Side-chain changes in a nanobody designed against YgiN

The target was the quinol monooxygenase YgiN from Alphaproteobacteria.

Target sequence: MYAVCVKFEIAAGQMAAFLPLVRTNAAASVRDEVGCHRFDVLTDATKPGQVFLYELYDDCAAFDVHLTTPHFHVFDDATNAMIVGKHLDLWDTVTP

Starting nanobody (VHH), numbered sequentially along the chain and not by an antibody scheme: EVQLVESGGGLVQAGGSLRLSCVASGITHLDLGMAWYRQPPGNERDWVATIAREVTNYADSVKGRFTVSRDNAKNTLYLQMNSLEPEDTATYYCWDHYNRIWGQGTLVTVSS

Structure prediction before any mutation:
Amino acid sequence: MYAVCVKFEIAAGQMAAFLPLVRTNAAASVRDEVGCHRFDVLTDATKPGQVFLYELYDDCAAFDVHLTTPHFHVFDDATNAMIVGKHLDLWDTVTP
Amino acid sequence: EVQLVESGGGLVQAGGSLRLSCVASGITHLDLGMAWYRQPPGNERDWVATIAREVTNYADSVKGRFTVSRDNAKNTLYLQMNSLEPEDTATYYCWDHYNRIWGQGTLVTVSS
Repeated sequence: MYAVCVKFEIAAGQMAAFLPLVRTNAAASVRDEVGCHRFDVLTDATKPGQVFLYELYDDCAAFDVHLTTPHFHVFDDATNAMIVGKHLDLWDTVTP
Repeated sequence: EVQLVESGGGLVQAGGSLRLSCVASGITHLDLGMAWYRQPPGNERDWVATIAREVTNYADSVKGRFTVSRDNAKNTLYLQMNSLEPEDTATYYCWDHYNRIWGQGTLVTVSS
């Protein structure tokens, strides 16, 4: 399995607009991508303005497919101006 | 500094072809999704095509007519546009998903 971890820092006042968009992308990814097994959206009351994504794919090629999907580009275009920080962390091995 | 520079736009007659280029400098993660968008005059920016490593996808309106490709040795993204129609008239932008960077755009005008 291939893990993708994303940390977002969201601009002040933009969380209420951002969260529905990322949740829609998460649901579409699991529903419509055969290679996407998990897409968790994490928030924490002690970490305001932060959103963490935990994503699991079959392999890196399945993540490449995710990056080309219509639901991803809708999310990416709609949210770009809301994001003030982004860190992507990729893991090629997952041991349950 | 990360930069994207588009070129290859111009005036073309309907049914014609153009090849757009997007040269990336300072970018080290081209495999993490590069896309073409277009903005028709007076309209919002629309997604056109995306390439991630070997995987490509296209908006329905351009599928079969446009081909996105990449030359890693030249850090260049291409958009081959065939069978152009007047509704393809737009400023075309390349987009780097990982770095969240737009190019400056190149104008394509398709006359009937």

All structures and binding effects described here were computed, not measured.

1. The first variant was R100K, in the binder's CDR3. R100 lay against I83, in a target loop, and hydrogen-bonded to its backbone. With this mutation, predicted affinity fell sharply from that of the starting design. The complex could not be modelled reliably, so there were no new contacts to inspect. Lysine keeps the positive charge but is shorter and lacks arginine's flat guanidinium group, which suggested that charge alone was not what this site needed.

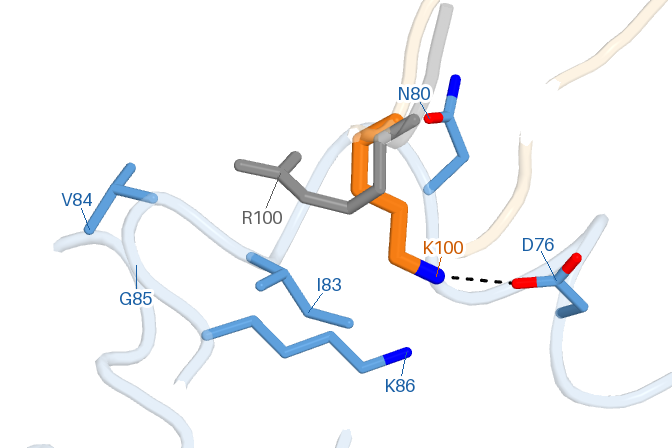
R100K near target D76, N80, I83 and K86, with the old side chain in gray, the new one in orange and target residues in blue. Dashes in these pictures mark polar contacts in a single prediction; the discussion ignores those that don't recur across predictions.

2. G33I put a branched side chain on a CDR1 glycine that only grazed target L67. Predicted binding was far down against the starting design, and no dependable binding mode emerged. A lightly contacting glycine does not necessarily mark an empty pocket. There may have been no room for isoleucine, or the loop may have needed glycine's backbone freedom.

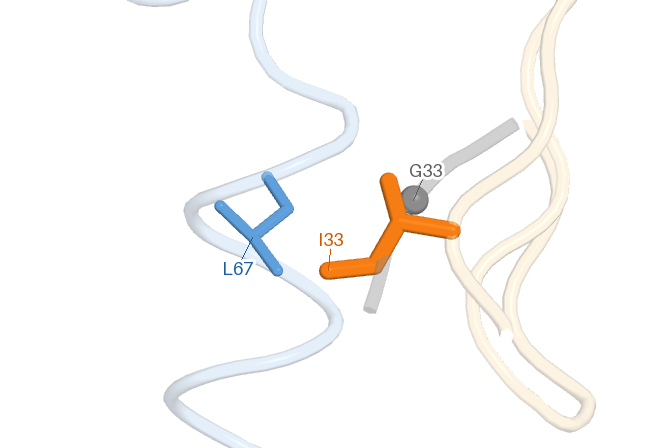
G33I beside target L67.

3. Y98T shortened a CDR3 residue whose ring rested on L88, in a target strand. Binding dropped, per the model. T98 only brushed target K86, while binder H97 gained a backbone hydrogen bond with K86 and lost its hydrogen bond to target D76. Threonine was probably too small to cover the leucine as the ring had.

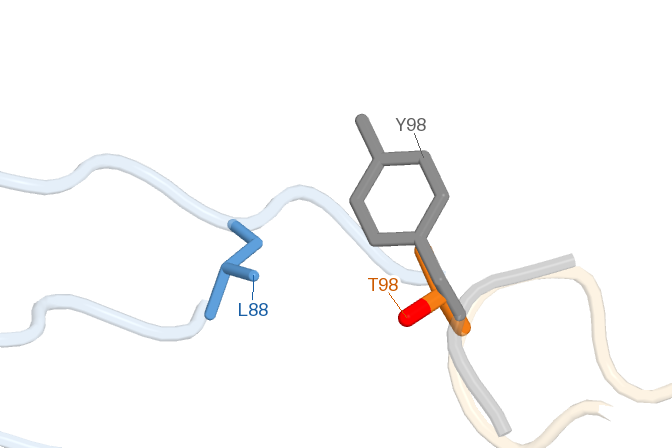
Y98T beside target L88.

4. R53L/H97L replaced two polar binder residues with leucine. R53 in CDR2 lay against target D64 and formed a salt bridge with it. H97 in CDR3 contacted target F72 and D76 and hydrogen-bonded to D76 and K86. Recognition of the target was predicted to deteriorate greatly, and the nanobody could not be placed with confidence. Leucine can make none of those polar interactions, a plausible cause, although the loss could not be divided between the two mutations.

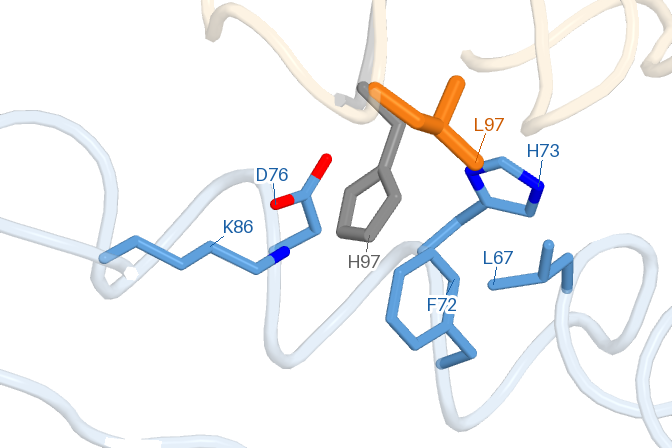
H97L among target F72, H73, D76 and K86.

5. L32N changed a CDR1 leucine in light contact with target F63, L67, L88 and L90. Relative to the starting design, it seemed in the model to strongly disfavor complex formation, and it gave no trustworthy structure. Those target neighbors are all hydrophobic, so an amide placed among them would probably have shed water without finding hydrogen-bond partners.

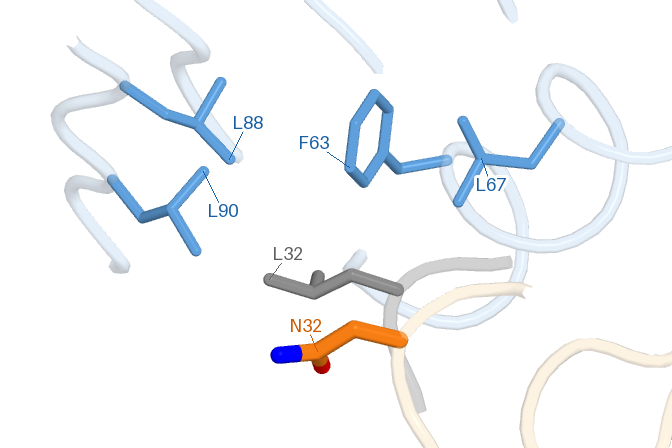
L32N among target F63, L67, L88 and L90.

6. Y98F/R100Q removed the hydroxyl from the binder ring on target L88 and replaced the arginine that bonded to the backbone of target I83. Predicted affinity fell. F98 still rested on L88, Q100 lay against target K86 instead of I83, and binder W102 picked up packing and a hydrogen bond with target N80. Losing I83 was a reasonable suspect, but neither mutation was tested alone.

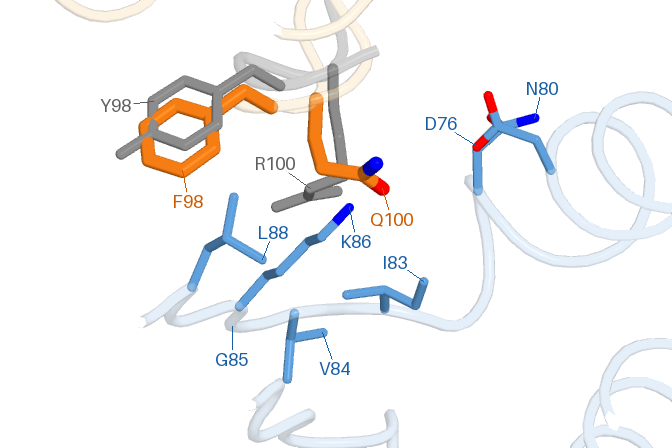
Y98F/R100Q near target N80, I83, K86 and L88.

7. W95R/H97T changed two CDR3 residues facing target D76. W95 hydrogen-bonded to that aspartate and lay against it and target N80, while H97 contacted target F72 and bonded to D76 and K86. Predicted binding was up, and this variant became the best design so far. R95 formed a salt bridge with D76 and a hydrogen bond to N80. T97 kept the packing against F72 and D76 without histidine's hydrogen bonds, and binder L32 settled onto target L88. Giving the aspartate a positive partner probably helped, though the gain belonged to the pair.

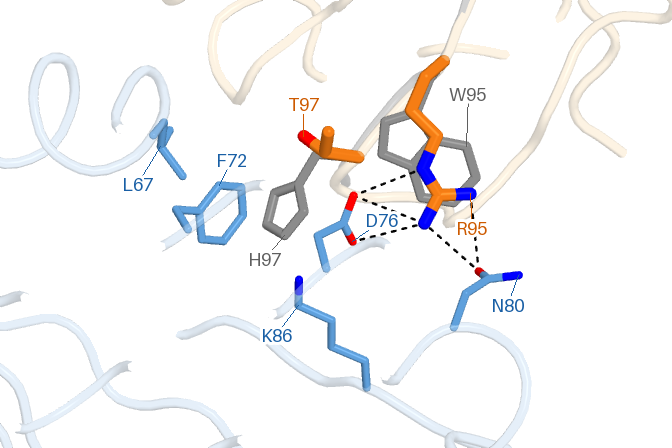
W95R/H97T near target F72, D76, N80 and K86.

8. With W95R/H97T carried forward, R53I replaced the CDR2 arginine that was salt-bridged to target D64. Modelled binding dropped steeply, and no reliable arrangement of the two proteins was found. Isoleucine offers a carboxylate neither a countercharge nor a side-chain hydrogen bond, so this single mutation pointed to the salt bridge as an important anchor.

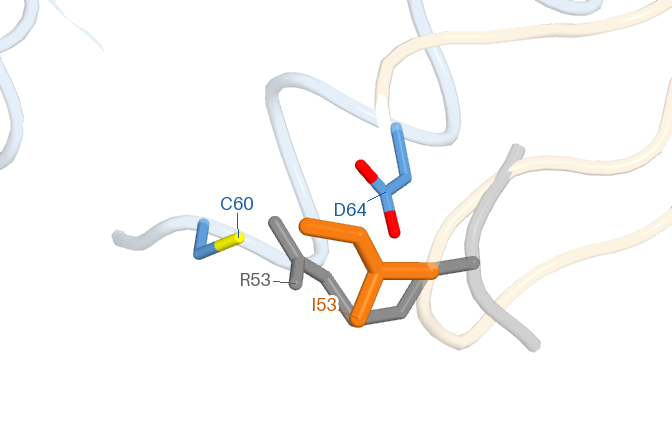
R53I near target C60 and D64.

9. R95K/R100L exchanged both CDR3 arginines: R95, paired with target D76 and N80, and R100, bonded to the backbone of target I83. Recognition was predicted to deteriorate. K95 kept the salt bridge and the N80 hydrogen bond. L100 gave up the backbone bond but lay against I83 and target K86, and binder T97 gained a backbone hydrogen bond with K86. These contacts did not clearly explain the decline or show which mutation caused it.

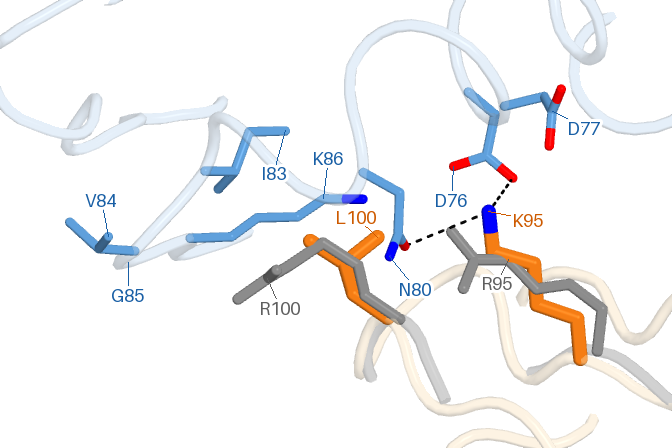
R95K/R100L near target D76, N80, I83 and K86.

10. R53G/T97H removed the binder side chain paired with target D64 and restored histidine where T97 contacted target F72 and D76. Relative to the best design so far, the pair was predicted to disfavor complex formation. G53 hardly reached D64, whereas H97 contacted F72, H73 and D76 on the target and hydrogen-bonded to D76. The missing salt bridge was the more visible cost, but histidine may also have contributed.

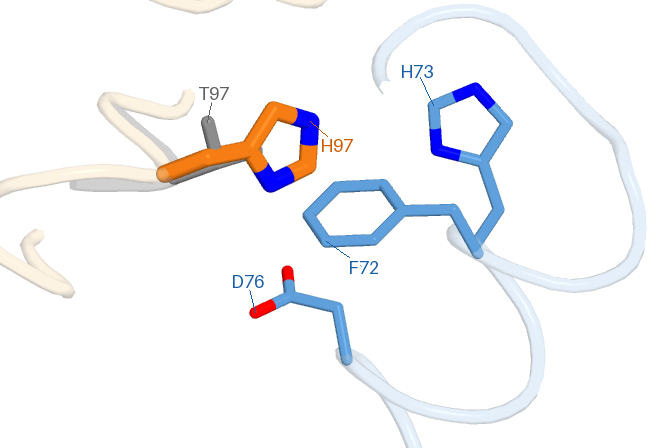
T97H beside target F72, H73 and D76.

11. R53Y put an aromatic ring in place of the arginine paired with target D64. The binder's computed affinity fell. Y53 made only glancing contact with D64. In the framework, Y37 gained a hydrogen bond to target H73 and W47 gained contact with target P70, evidently without making up the difference. Bulk and a hydroxyl seemed a poor substitute for a positive charge opposite this aspartate.

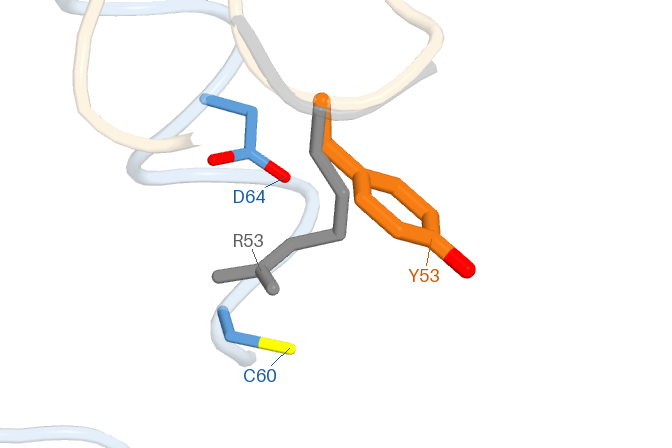
R53Y near target C60 and D64.

12. R100K was tried again, now alongside R95 and T97, with the arginine still lying on target I83 and bonding to its backbone. Predicted binding was down against the best design so far. This time the complex could be interpreted: K100 kept the backbone hydrogen bond but lost the packing against I83. That hinted that covering the isoleucine mattered in its own right.

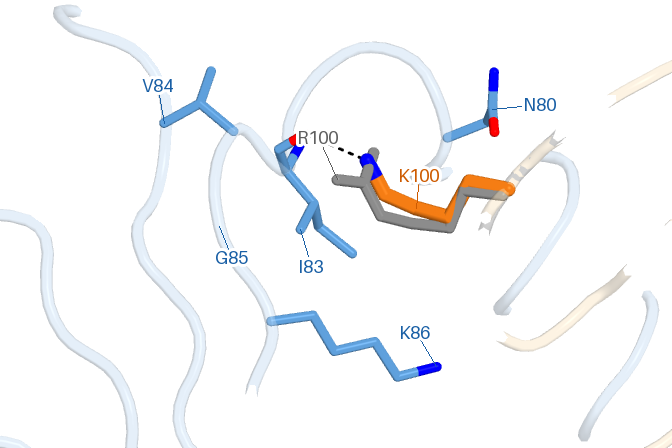
R100K near target N80, I83 and K86.

13. A35P changed an alanine at the end of CDR1 that only just reached target H73. Binding rose, per the model, making this the best design so far. P35 sat against H73, binder Y37 gained packing on H73 and a hydrogen bond to its backbone, and binder W47 gained contact with target P70. Proline's compact ring probably filled a small gap and helped the neighboring framework aromatics seat against the target helix.

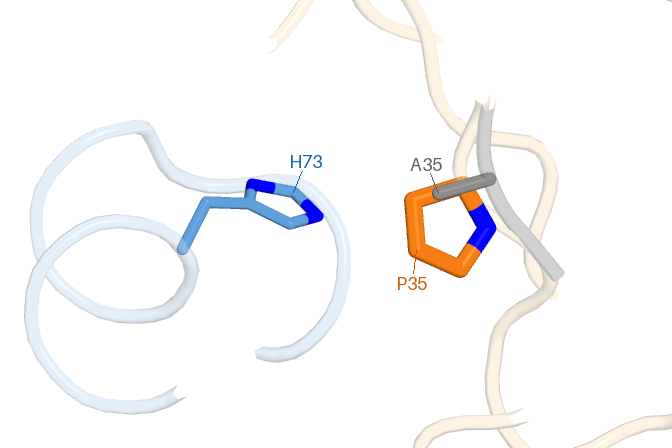
A35P beside target H73.

14. With A35P also retained, G33Y placed a large ring at the glycine that skimmed target L67. Recognition was predicted to deteriorate severely. Y33 did contact target L67 and F72, and binder T97 gained a hydrogen bond to target D76. However, binder L32 came off target L88 and binder A52 came off L67. The ring seemed to make its contacts by displacing its neighbors. Together with G33I, this suggested that position 33 had little room for bulk.

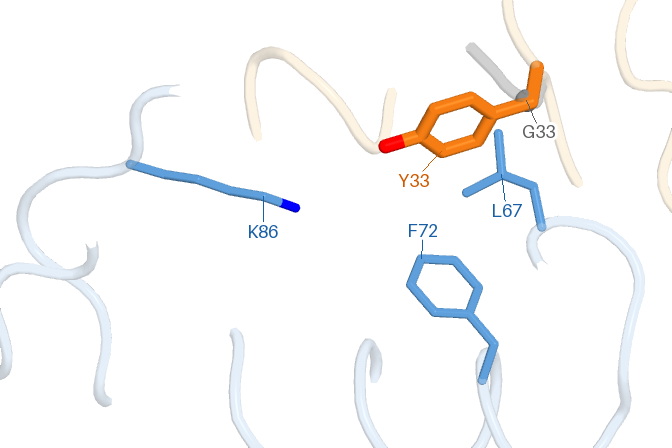
G33Y near target L67, F72 and K86.

15. R100L, this time alone, replaced the arginine that lay on target I83 and bonded to its backbone. The mutation was predicted to favor complex formation, and it joined the best design so far. L100 rested against I83 and target K86. Binder T97 gained a backbone hydrogen bond with K86, and binder W102 packed against and hydrogen-bonded to target N80, while R95 lost its own bond to N80. Leucine probably suited the isoleucine and the hydrocarbon stem of K86, and it removed a positive charge near that lysine. In hindsight, R95K became the likelier culprit in variant 9, although that variant also lacked P35.

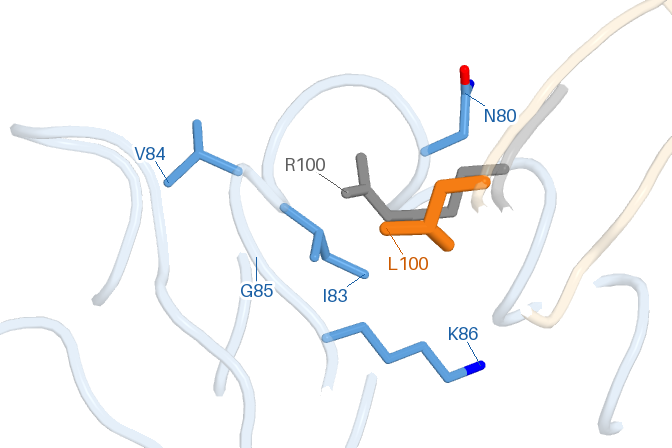
R100L near target N80, I83 and K86.

16. N57L changed a CDR2 asparagine that touched target T68 and hydrogen-bonded to its backbone. Predicted affinity fell a long way, and the modelled complex was too uncertain to read. Leucine is close to asparagine in shape but has no polar side-chain atoms, so the backbone hydrogen bond was probably what made this position valuable.

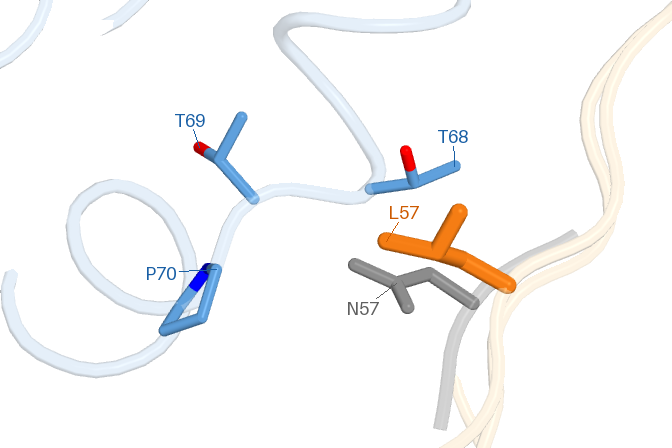
N57L near target T68, T69 and P70.

17. R95D reversed the charge of the CDR3 residue that lay against target D76 and formed a salt bridge with it. Computed binding was far down against the best design so far. D95 ended up close to D76, one carboxylate facing another. Turning attraction into repulsion was the likely explanation.

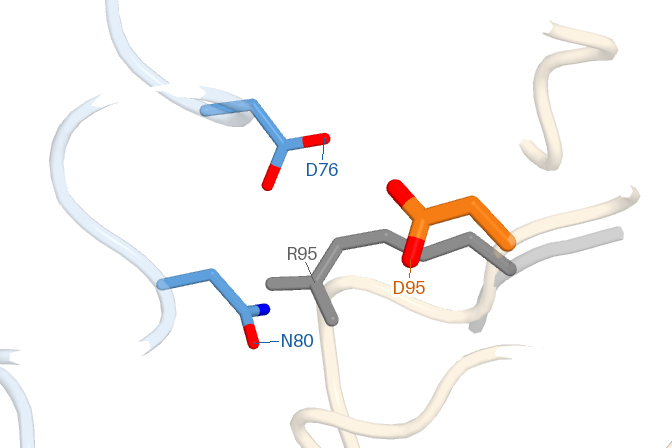
R95D near target D76 and N80.

18. P35T replaced the binder proline seated against target H73. Binding dropped heavily in the prediction. T35 kept only marginal contact with H73, binder W47 lost target P70, and binder R95 no longer packed against target D76. The spread of these losses suggested that position 35 helped set the fit along the helix, and that a polar, beta-branched side chain sat poorly there.

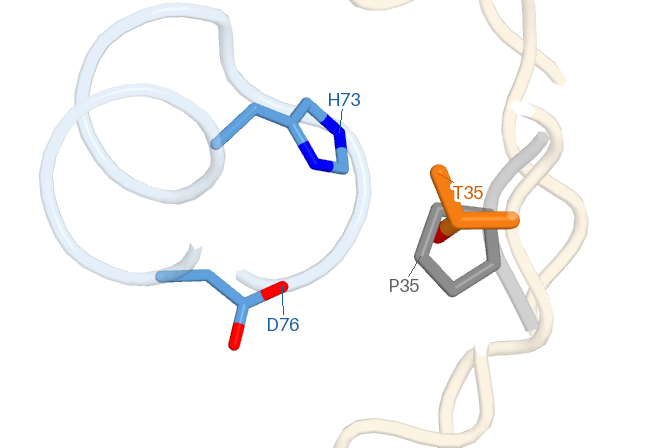
P35T near target H73 and D76.

19. R95W restored the original tryptophan in place of the arginine salt-bridged to target D76, leaving T97 in place. Recognition was predicted to deteriorate. W95 hydrogen-bonded to D76 and lay against it and target N80. Binder T97 gained hydrogen bonds to target D76 and K86 but lost F72, and binder Y37 lost a hydrogen bond to D76. This variant isolated position 95 and supported the idea that the aspartate was better served by a positive charge than by a neutral donor.

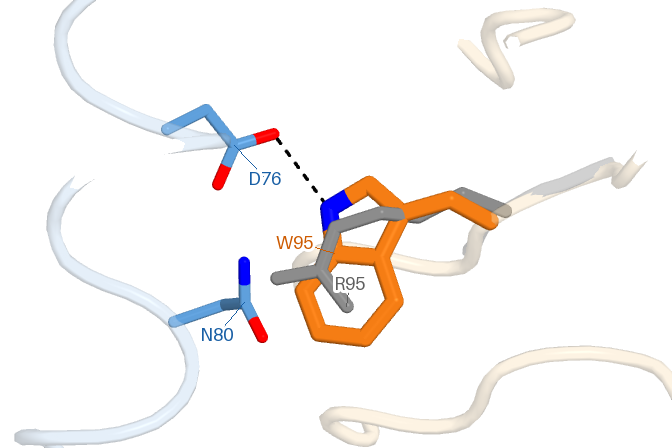
R95W near target D76 and N80.

The best design overall was variant 15, carrying A35P/W95R/H97T/R100L. It was predicted to bind far better than the starting nanobody, and its interface was modelled with confidence.

Final sequence: EVQLVESGGGLVQAGGSLRLSCVASGITHLDLGMPWYRQPPGNERDWVATIAREVTNYADSVKGRFTVSRDNAKNTLYLQMNSLEPEDTATYYCRDTYNLIWGQGTLVTVSS

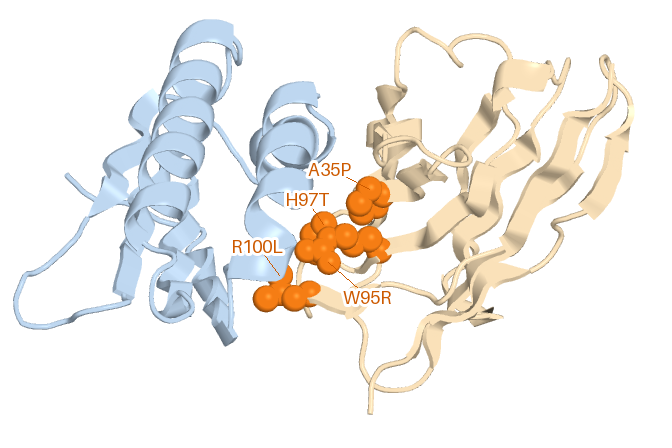
The whole final complex, with the target in pale blue, the binder in pale orange and the side chains changed by A35P/W95R/H97T/R100L as orange spheres.

Taken together, the predictions favored positive side chains opposite the aspartates on the target's helices. Binder R53 paired with D64 and R95 with D76, and every variant that replaced either arginine fared worse. Framework R45 also formed a salt bridge with target D77 in the final model, though it was never varied.

Around target H73, the predictions favored a compact proline at binder position 35, supported by the unmutated Y37, W47 and T50. Toward the target's strands and the adjoining loop, they favored hydrophobic cover from the binder: leucine at 100 against I83 and K86, and leucine at 32 and an aromatic ring at 98 against L88. Position 57 appeared to need a polar side chain able to bond to the backbone of target T68. Threonine at 97 fitted against target F72, but its separate contribution was not established.

The changes to avoid, on these predictions, were bulk at binder position 33, a polar residue at 32, threonine at 35 or 98, lysine at 100, a nonpolar replacement at 57, loss of the positive charge at 53 or 95, and especially a negative charge facing target D76.